A binder to this site on an Hsp20/alpha crystallin family protein from Halobacteria had to accommodate acidic and apolar groups side by side. The target's strands placed D38, D54, E56 and E58 alongside V40, I45 and V47, so covering the hydrophobic surface risked taking water away from nearby carboxylates. All structures and binding changes described here were computed, and none was measured in the laboratory.

Target sequence: MNLTQITDGEPVLRRYEYPNRWVIAADLGVDDELVSVDTVGETAIVVVDRDDVDAETEIELPGPAADATVNNGVLTIEVAK

Starting antibody Fv: VH: QVQLVQSGAEVKKPGSSVKVSCKASGGTFSKLAFSWVRQAPGQGLEWMGWIDVSNGKTNYAQKFQGRVIITADESSNTAYMELNSLKSEDTAVYYCAKLVIIKYRRRGRAPIMFFEIWGQGTMVTVSS VL: DIVLTQTPLSLPVSLGDQASISCRSSQSLVQLGNPDNLHWYLQKPGQSPKLLIYKVSSRLSGVPDRFSGSGSGTDFTLKISRVEAEDLGVYFCSQVDRDQRLTFGAGTKLELK

Residues are numbered sequentially along each chain. The starting model engaged the site mainly through CDR-H3 and the CDR-L2 region. Each design was built from and compared with the parent, meaning the best design up to that point.

Design 1 tested heavy-chain K98M+Y104N. K98 had grazed target T39, while Y104 had lain against target V47, D54 and E56 and hydrogen-bonded to E56. Predicted binding dropped sharply, and no reliable pose emerged. Asparagine probably could not cover the ring's footprint, although the lost lysine charge may also have mattered.

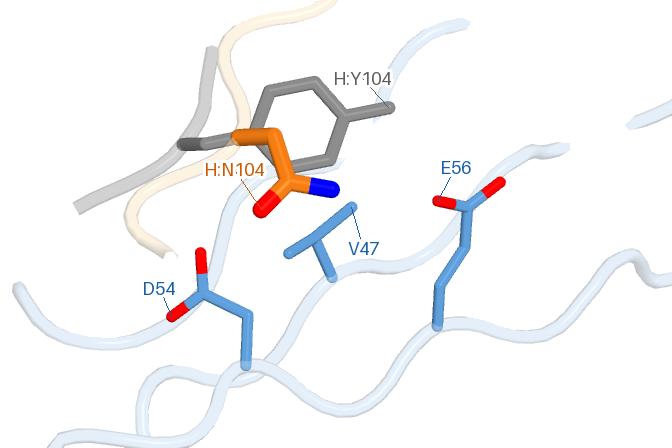
Heavy-chain Y104N is shown with target V47, D54 and E56, with the old side chain gray, the new one orange and target residues blue. Each close-up shows one of several predicted models, with close polar atoms joined by dashes; the text goes by what most predictions agree on, which may be fewer bonds.

Design 2 combined heavy-chain K98I+I102T+R105K with light-chain L60V. Heavy-chain K98 had bordered target T39, I102 had rested on target I45, and R105 had engaged target E33, L34, D49 and D54. Light-chain L60 had touched target V40. The prediction was a large regression from the parent. The complex could not be placed confidently, leaving the cause unassigned.

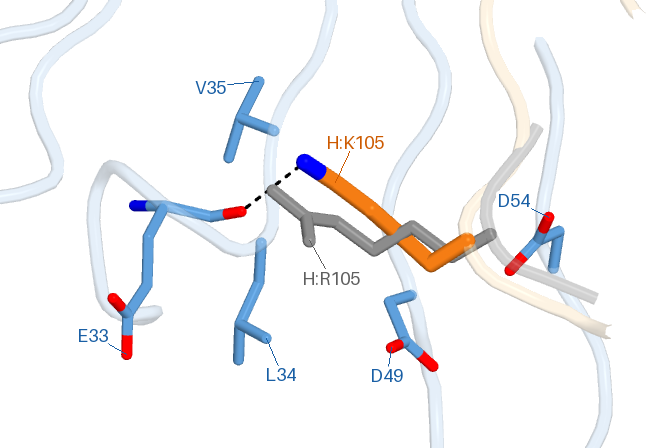
Heavy-chain R105K is shown with target E33, L34, V35, D49 and D54.

Design 3 carried heavy-chain K31N+K103R+Y104G+E116D. K31 had paired with target D67, K103 had skimmed target S36 and V47, Y104 had covered target V47, D54 and E56, and E116 had reached target V40 and the G41 backbone. The modelled effect was strongly detrimental. N31 lost steady contact, G104 and D116 kept only marginal contacts, and R103 remained peripheral. Heavy-chain V100 and I101 also released target D38. The shorter side chains probably left several anchoring points out of reach.

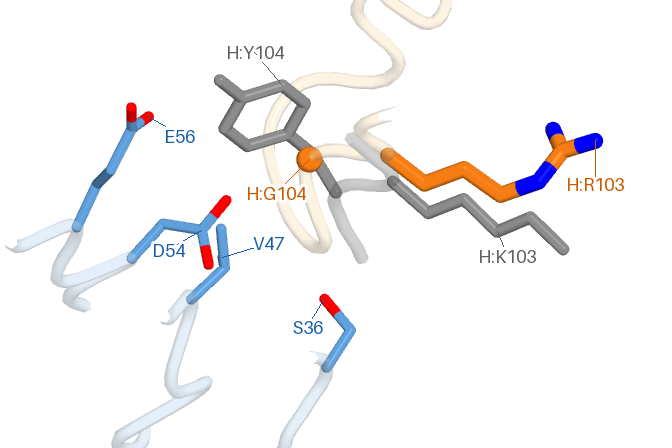
Heavy-chain Y104G+K103R is shown with target S36, V47, D54 and E56.

Design 4 introduced heavy-chain I101L+I102Q. I101 had made a backbone hydrogen bond to target D38, and I102 had contacted target I45. Per the model, affinity probably fell. L101 lost that bond, Q102 contacted target V47 instead, and heavy-chain R106 gained a salt bridge to target D49. Both changes removed β-branching, which favors extended backbones and may have helped align the loop with the target strand.

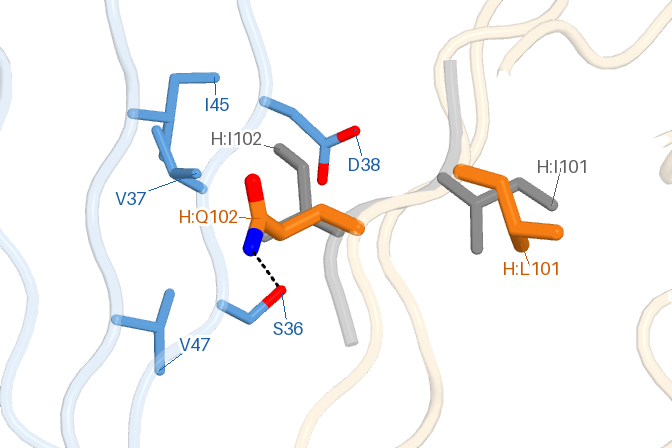
Heavy-chain I102Q+I101L is shown with target S36, V37, D38, I45 and V47.

Design 5 paired heavy-chain F114Y with light-chain K55R. F114 had sat against target V40, and K55 had formed salt bridges with target E56 and E58. Predicted binding fell steeply, with no dependable pose. Although both changes were conservative, a hydroxyl in an apolar contact or a bulkier cation could have disturbed the fit.

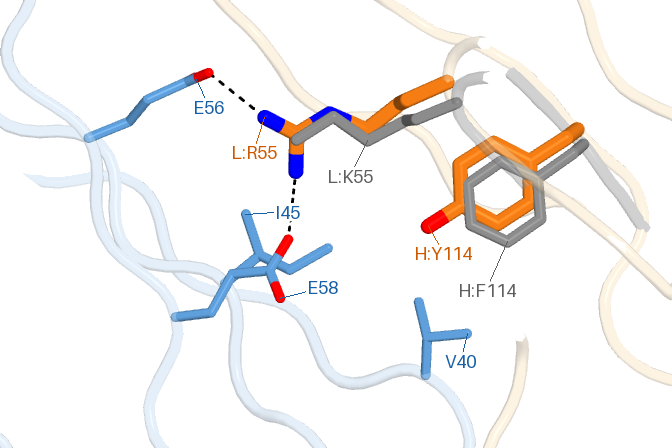
Light-chain K55R and heavy-chain F114Y are shown with target V40, I45, E56 and E58.

Design 6 joined heavy-chain K98N, beside target T39, to light-chain Y54K, a framework position whose ring had lain on target V40. The computed result was far below the parent, and the binding mode was unresolved. Replacing an aromatic face with a flexible cation plausibly suited the valine poorly, but this change was not isolated.

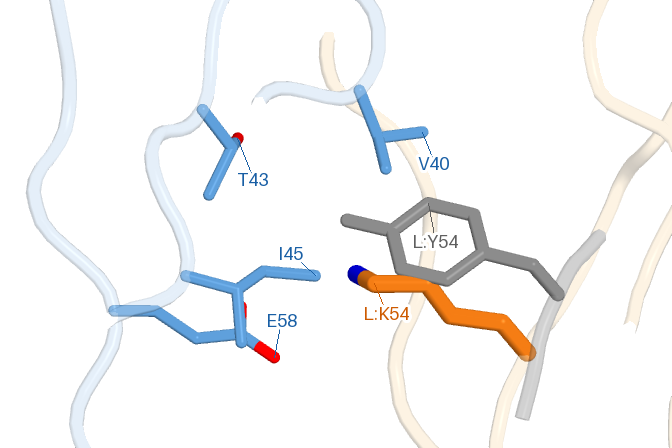
Light-chain Y54K is shown with target V40, T43, I45 and E58.

Design 7 contained heavy-chain R106I+F114Y. R106 had made a backbone hydrogen bond to target D54, and F114 had covered target V40. The pair was predicted to be highly detrimental and gave no confident complex. Isoleucine removed a positive charge near an acidic stretch, although F114Y, shared with design 5, was an equally plausible cause.

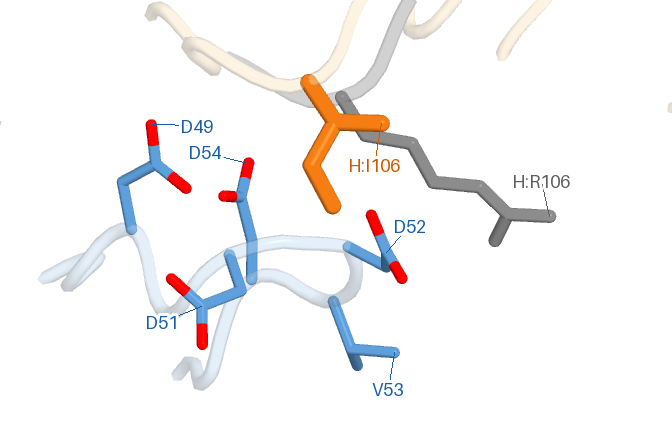
Heavy-chain R106I is shown with target D49, D51, D52, V53 and D54.

Design 8 comprised heavy-chain I101R+Y104F+R105I+F114Y. I101 had bonded to target D38, Y104 to target E56, and R105 to the target E33 backbone, while F114 had contacted target V40. Modelled affinity was much lower, and the pose was uncertain. Losing the tyrosine hydroxyl and the R105 guanidinium would have removed hydrogen-bond donors, though the individual effects could not be separated.

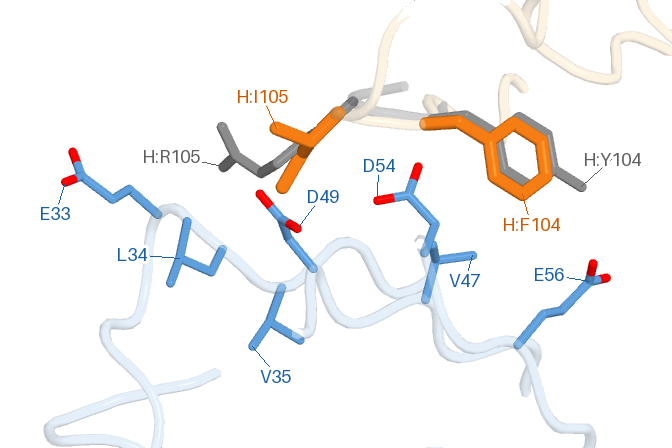
Heavy-chain R105I+Y104F is shown with target E33, L34, V35, V47, D49, D54 and E56.

Design 9 combined heavy-chain I102V with light-chain Q31E+N37G+S58N. I102 had rested on target I45, S58 had grazed target E58, and Q31 and N37 had made no steady contact. Predicted binding rose, and this design became the parent. V102 contacted target S36, V37, D38, I45 and V47, and heavy-chain I112 and F114 now reached target I45, while the changed light-chain residues stayed peripheral. The gain came despite light-chain D36 approaching like-charged target E56, and despite lost contacts from heavy-chain R109 and light-chain L60 and S61. The smaller valine may have let the loop settle closer, but the light-chain changes could also have contributed.

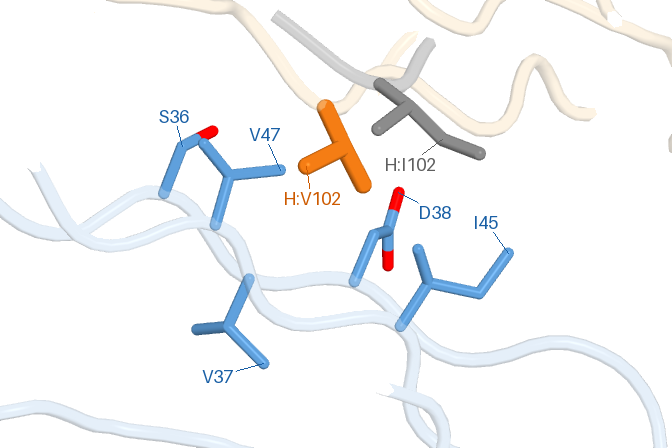
Heavy-chain I102V is shown with target S36, V37, D38, I45 and V47.

Design 10 carried heavy-chain K98R+R109W+I112E and light-chain Y54A. In the parent, K98 had bordered target D38 and T39, R109 had paired with target D54, and I112 had touched target I45. Y54 had covered target V40 and I45 and hydrogen-bonded to target T43. The model indicated a large regression, without a reliable pose. The changes together stripped apolar cover and made the loop less positive, both probably unfavorable here.

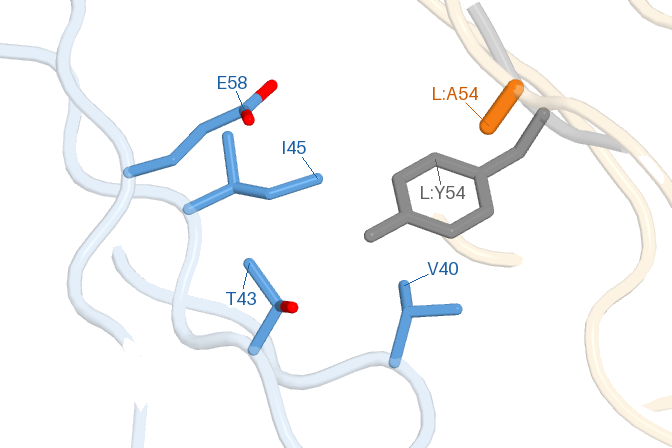
Light-chain Y54A is shown with target V40, T43, I45 and E58.

Design 11 introduced heavy-chain K103L+R107P. K103 had made a backbone hydrogen bond to target S36, and R107 had lacked a steady partner. The predicted effect was beneficial, and both changes were carried forward in the new parent. L103 kept the bond, P107 stayed clear of the target, and heavy-chain I112 loosened from target I45. These contacts did not explain the gain, which might have reflected proline stiffening the loop or reduced repulsion among its basic residues.

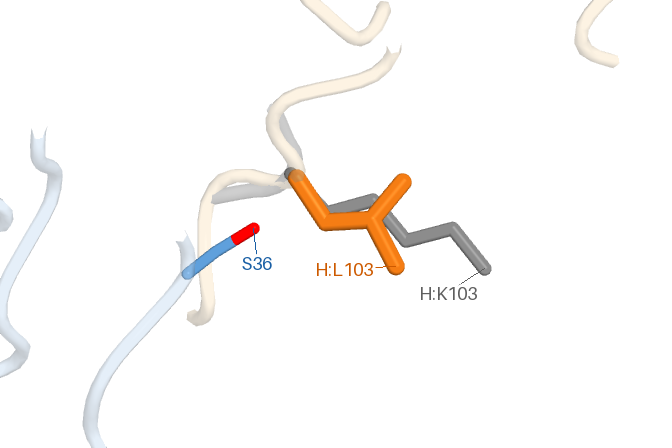
Heavy-chain K103L is shown with target S36.

Design 12 tested heavy-chain L103M+E116R. L103 had bonded to target S36, while E116 had contacted target V40 and hydrogen-bonded to the G41 backbone. Per the model, affinity probably decreased. M103 retained its bond, but R116 kept only the V40 contact, and a new salt bridge from heavy-chain K98 to target D38 did not compensate. Arginine cannot replace a carboxylate as a hydrogen-bond acceptor, which may account for the decline.

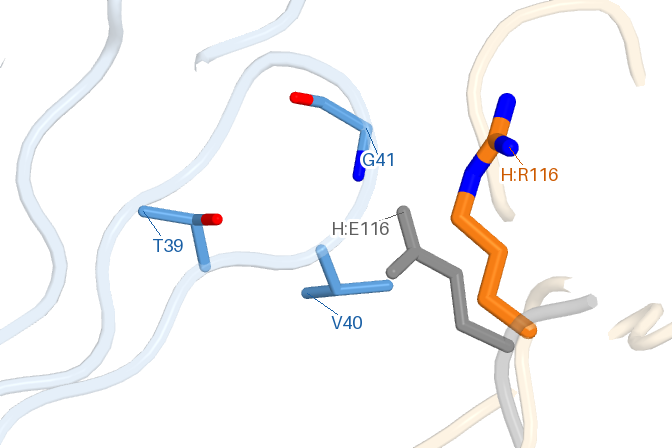
Heavy-chain E116R is shown with target T39, V40 and G41.

Design 13 contained heavy-chain G27H+Y104A. G27 had skimmed target A66, and Y104 had spanned target V47, D54 and E56. Computed binding dropped markedly. H27 gained packing and a backbone hydrogen bond at target A66, but A104 only brushed target D54. Heavy-chain R105 and R106 lost their backbone bonds to target D54, and R106 its salt bridge to target D52. The tyrosine therefore appeared to position its neighbors as well as make its own contacts.

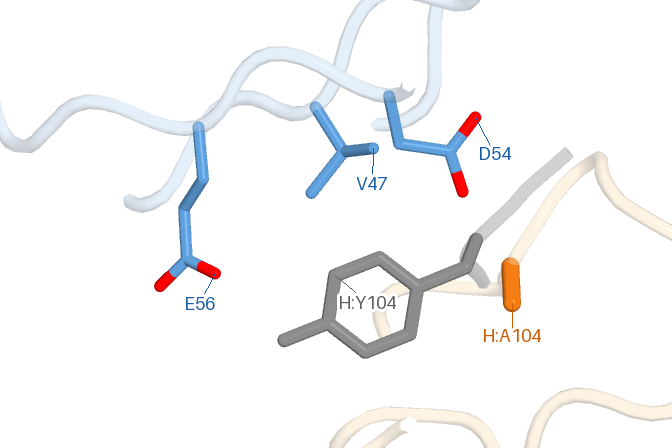
Heavy-chain Y104A is shown with target V47, D54 and E56.

Design 14 carried light-chain Y54W+S61T. Y54 had engaged target V40, T43 and I45, and S61 had touched target E42. The prediction was essentially unchanged, and the parent was retained. W54 contacted target V40, T43, I45 and E58 without the T43 hydrogen bond, T61 made only glancing contacts, and heavy-chain I112 regained target I45. Broader aromatic packing may have offset the lost bond.

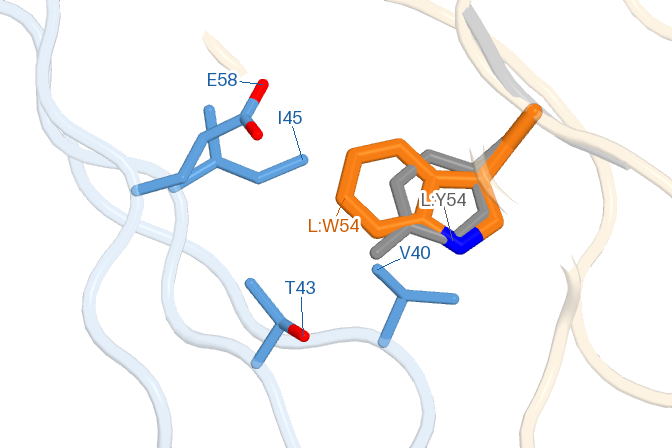
Light-chain Y54W is shown with target V40, T43, I45 and E58.

Design 15 comprised heavy-chain I101L+Y104F+R106L+F114Y. I101 had bonded to target D38, Y104 to target E56, and R106 to target D52 and D54, while F114 had covered target V40 and I45. The modelled effect was severely detrimental, and no trustworthy pose remained. Each position had also been changed in an earlier weakened design, so no single cause could be identified.

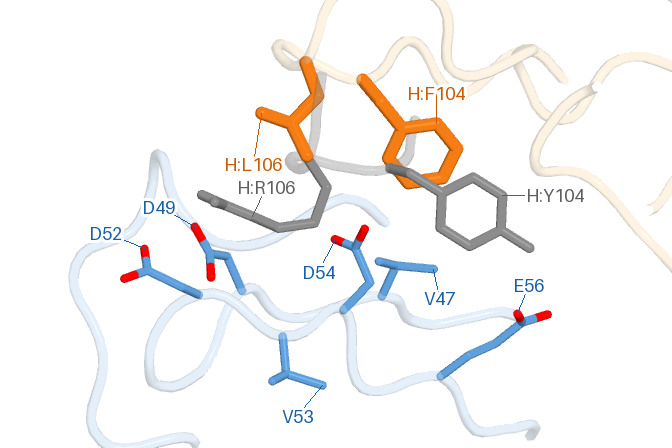
Heavy-chain R106L+Y104F, laid onto the parent's pose, is shown with target V47, D49, D52, V53, D54 and E56.

Design 16 paired heavy-chain V100S with light-chain S61Y. V100 had rested against target D38, and S61 against target E42. Predicted affinity was greatly reduced. S100 instead hydrogen-bonded to the target T39 backbone, Y61 found no steady partner, and heavy-chain K98 formed a salt bridge with target D38. The new polar contacts apparently did not make up for the lost packing.

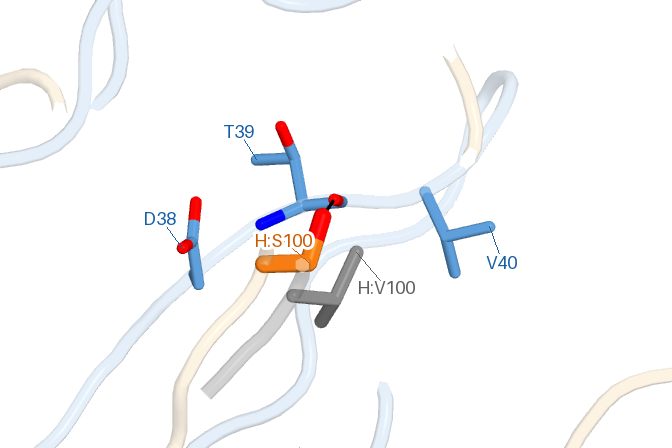
Heavy-chain V100S is shown with target D38, T39 and V40.

Design 17 combined heavy-chain V102I+L103R with light-chain N58S+Q100G. V102 had contacted target S36, D38, I45 and V47, L103 had bonded to target S36, N58 had grazed target E58, and Q100 had lacked steady contact. Binding fell, per the model. I102 and R103 preserved the local contacts, but heavy-chain Y104 lost packing on target E56, and heavy-chain R105 lost its bonds to target E33 and D54. Extra bulk or restored charge may have shifted the adjoining loop segment.

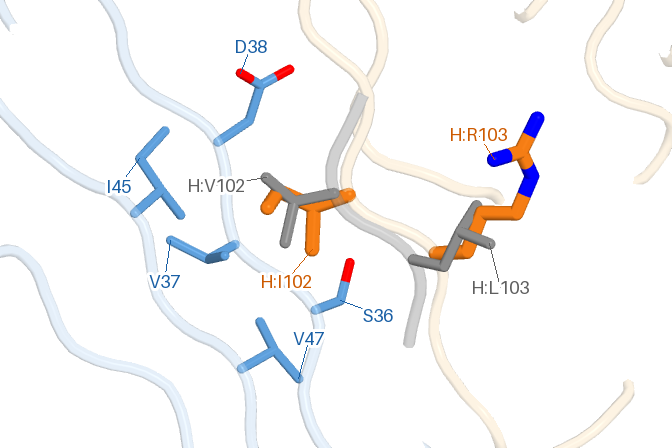
Heavy-chain V102I+L103R is shown with target S36, V37, D38, I45 and V47.

Design 18 carried heavy-chain S30N+L103E+R105K+I112T. S30 had lacked steady contact, L103 had bonded to target S36, R105 had engaged target E33, L34, D49 and D54, and I112 had skimmed target I45, V47 and E56. The prediction was a large regression from the parent. E103 and K105 kept their predecessors' hydrogen bonds and N30 remained unengaged, but T112 lost contact and heavy-chain V102 withdrew from target S36 and D38. Repulsion between the new glutamate and the acidic surface was a plausible contributor.

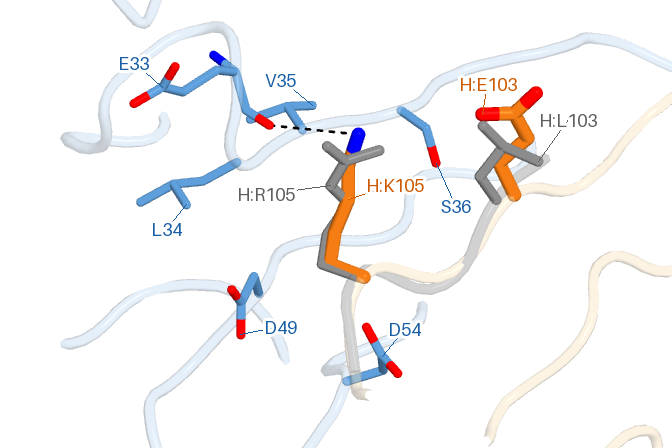
Heavy-chain R105K+L103E is shown with target E33, L34, V35, S36, D49 and D54.

Design 11 was the best overall, with a confidently modelled interface and far better predicted binding than the start. It carried heavy-chain I102V+K103L+R107P and light-chain Q31E+N37G+S58N.

Final antibody Fv: VH: QVQLVQSGAEVKKPGSSVKVSCKASGGTFSKLAFSWVRQAPGQGLEWMGWIDVSNGKTNYAQKFQGRVIITADESSNTAYMELNSLKSEDTAVYYCAKLVIVLYRRPGRAPIMFFEIWGQGTMVTVSS VL: DIVLTQTPLSLPVSLGDQASISCRSSQSLVELGNPDGLHWYLQKPGQSPKLLIYKVSNRLSGVPDRFSGSGSGTDFTLKISRVEAEDLGVYFCSQVDRDQRLTFGAGTKLELK

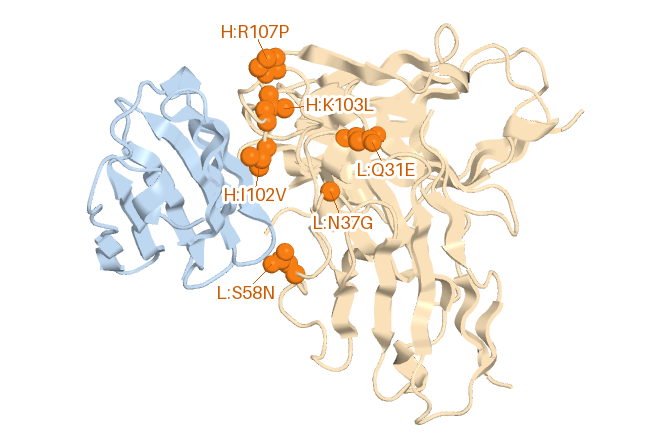
The whole final complex is shown with the target pale blue, the binder pale orange and side chains that differ from the start as orange spheres.

Because changes were always made in groups, preferences at single positions remained inferences. The predictions favored a CDR-H3 whose backbone bonded to target S36, D38 and D54, with compact β-branched residues at heavy-chain 100 to 102, leucine at 103 and proline at 107. They favored tyrosine at heavy-chain 104, where the ring covered target V47 and the hydroxyl could bond to target E56. Target V40 and I45 were best served by phenylalanine at heavy-chain 114 and tyrosine or tryptophan at light-chain 54, with heavy-chain E116 reaching the target G41 backbone. The favored basic residues were heavy-chain R105 near target E33 and D49, R106 at target D52, R109 at target D54 and K31 at target D67, together with light-chain K55 at target E56.

The predictions disfavored every design that replaced heavy-chain Y104 or K98 or introduced heavy-chain F114Y, as well as those with polar residues at heavy-chain 100 or 102 or a non-aromatic residue at light-chain 54. Despite the target's acidity, they gave no support to simply adding positive charge, and favored cations placed at specific carboxylates around a closely fitted apolar center.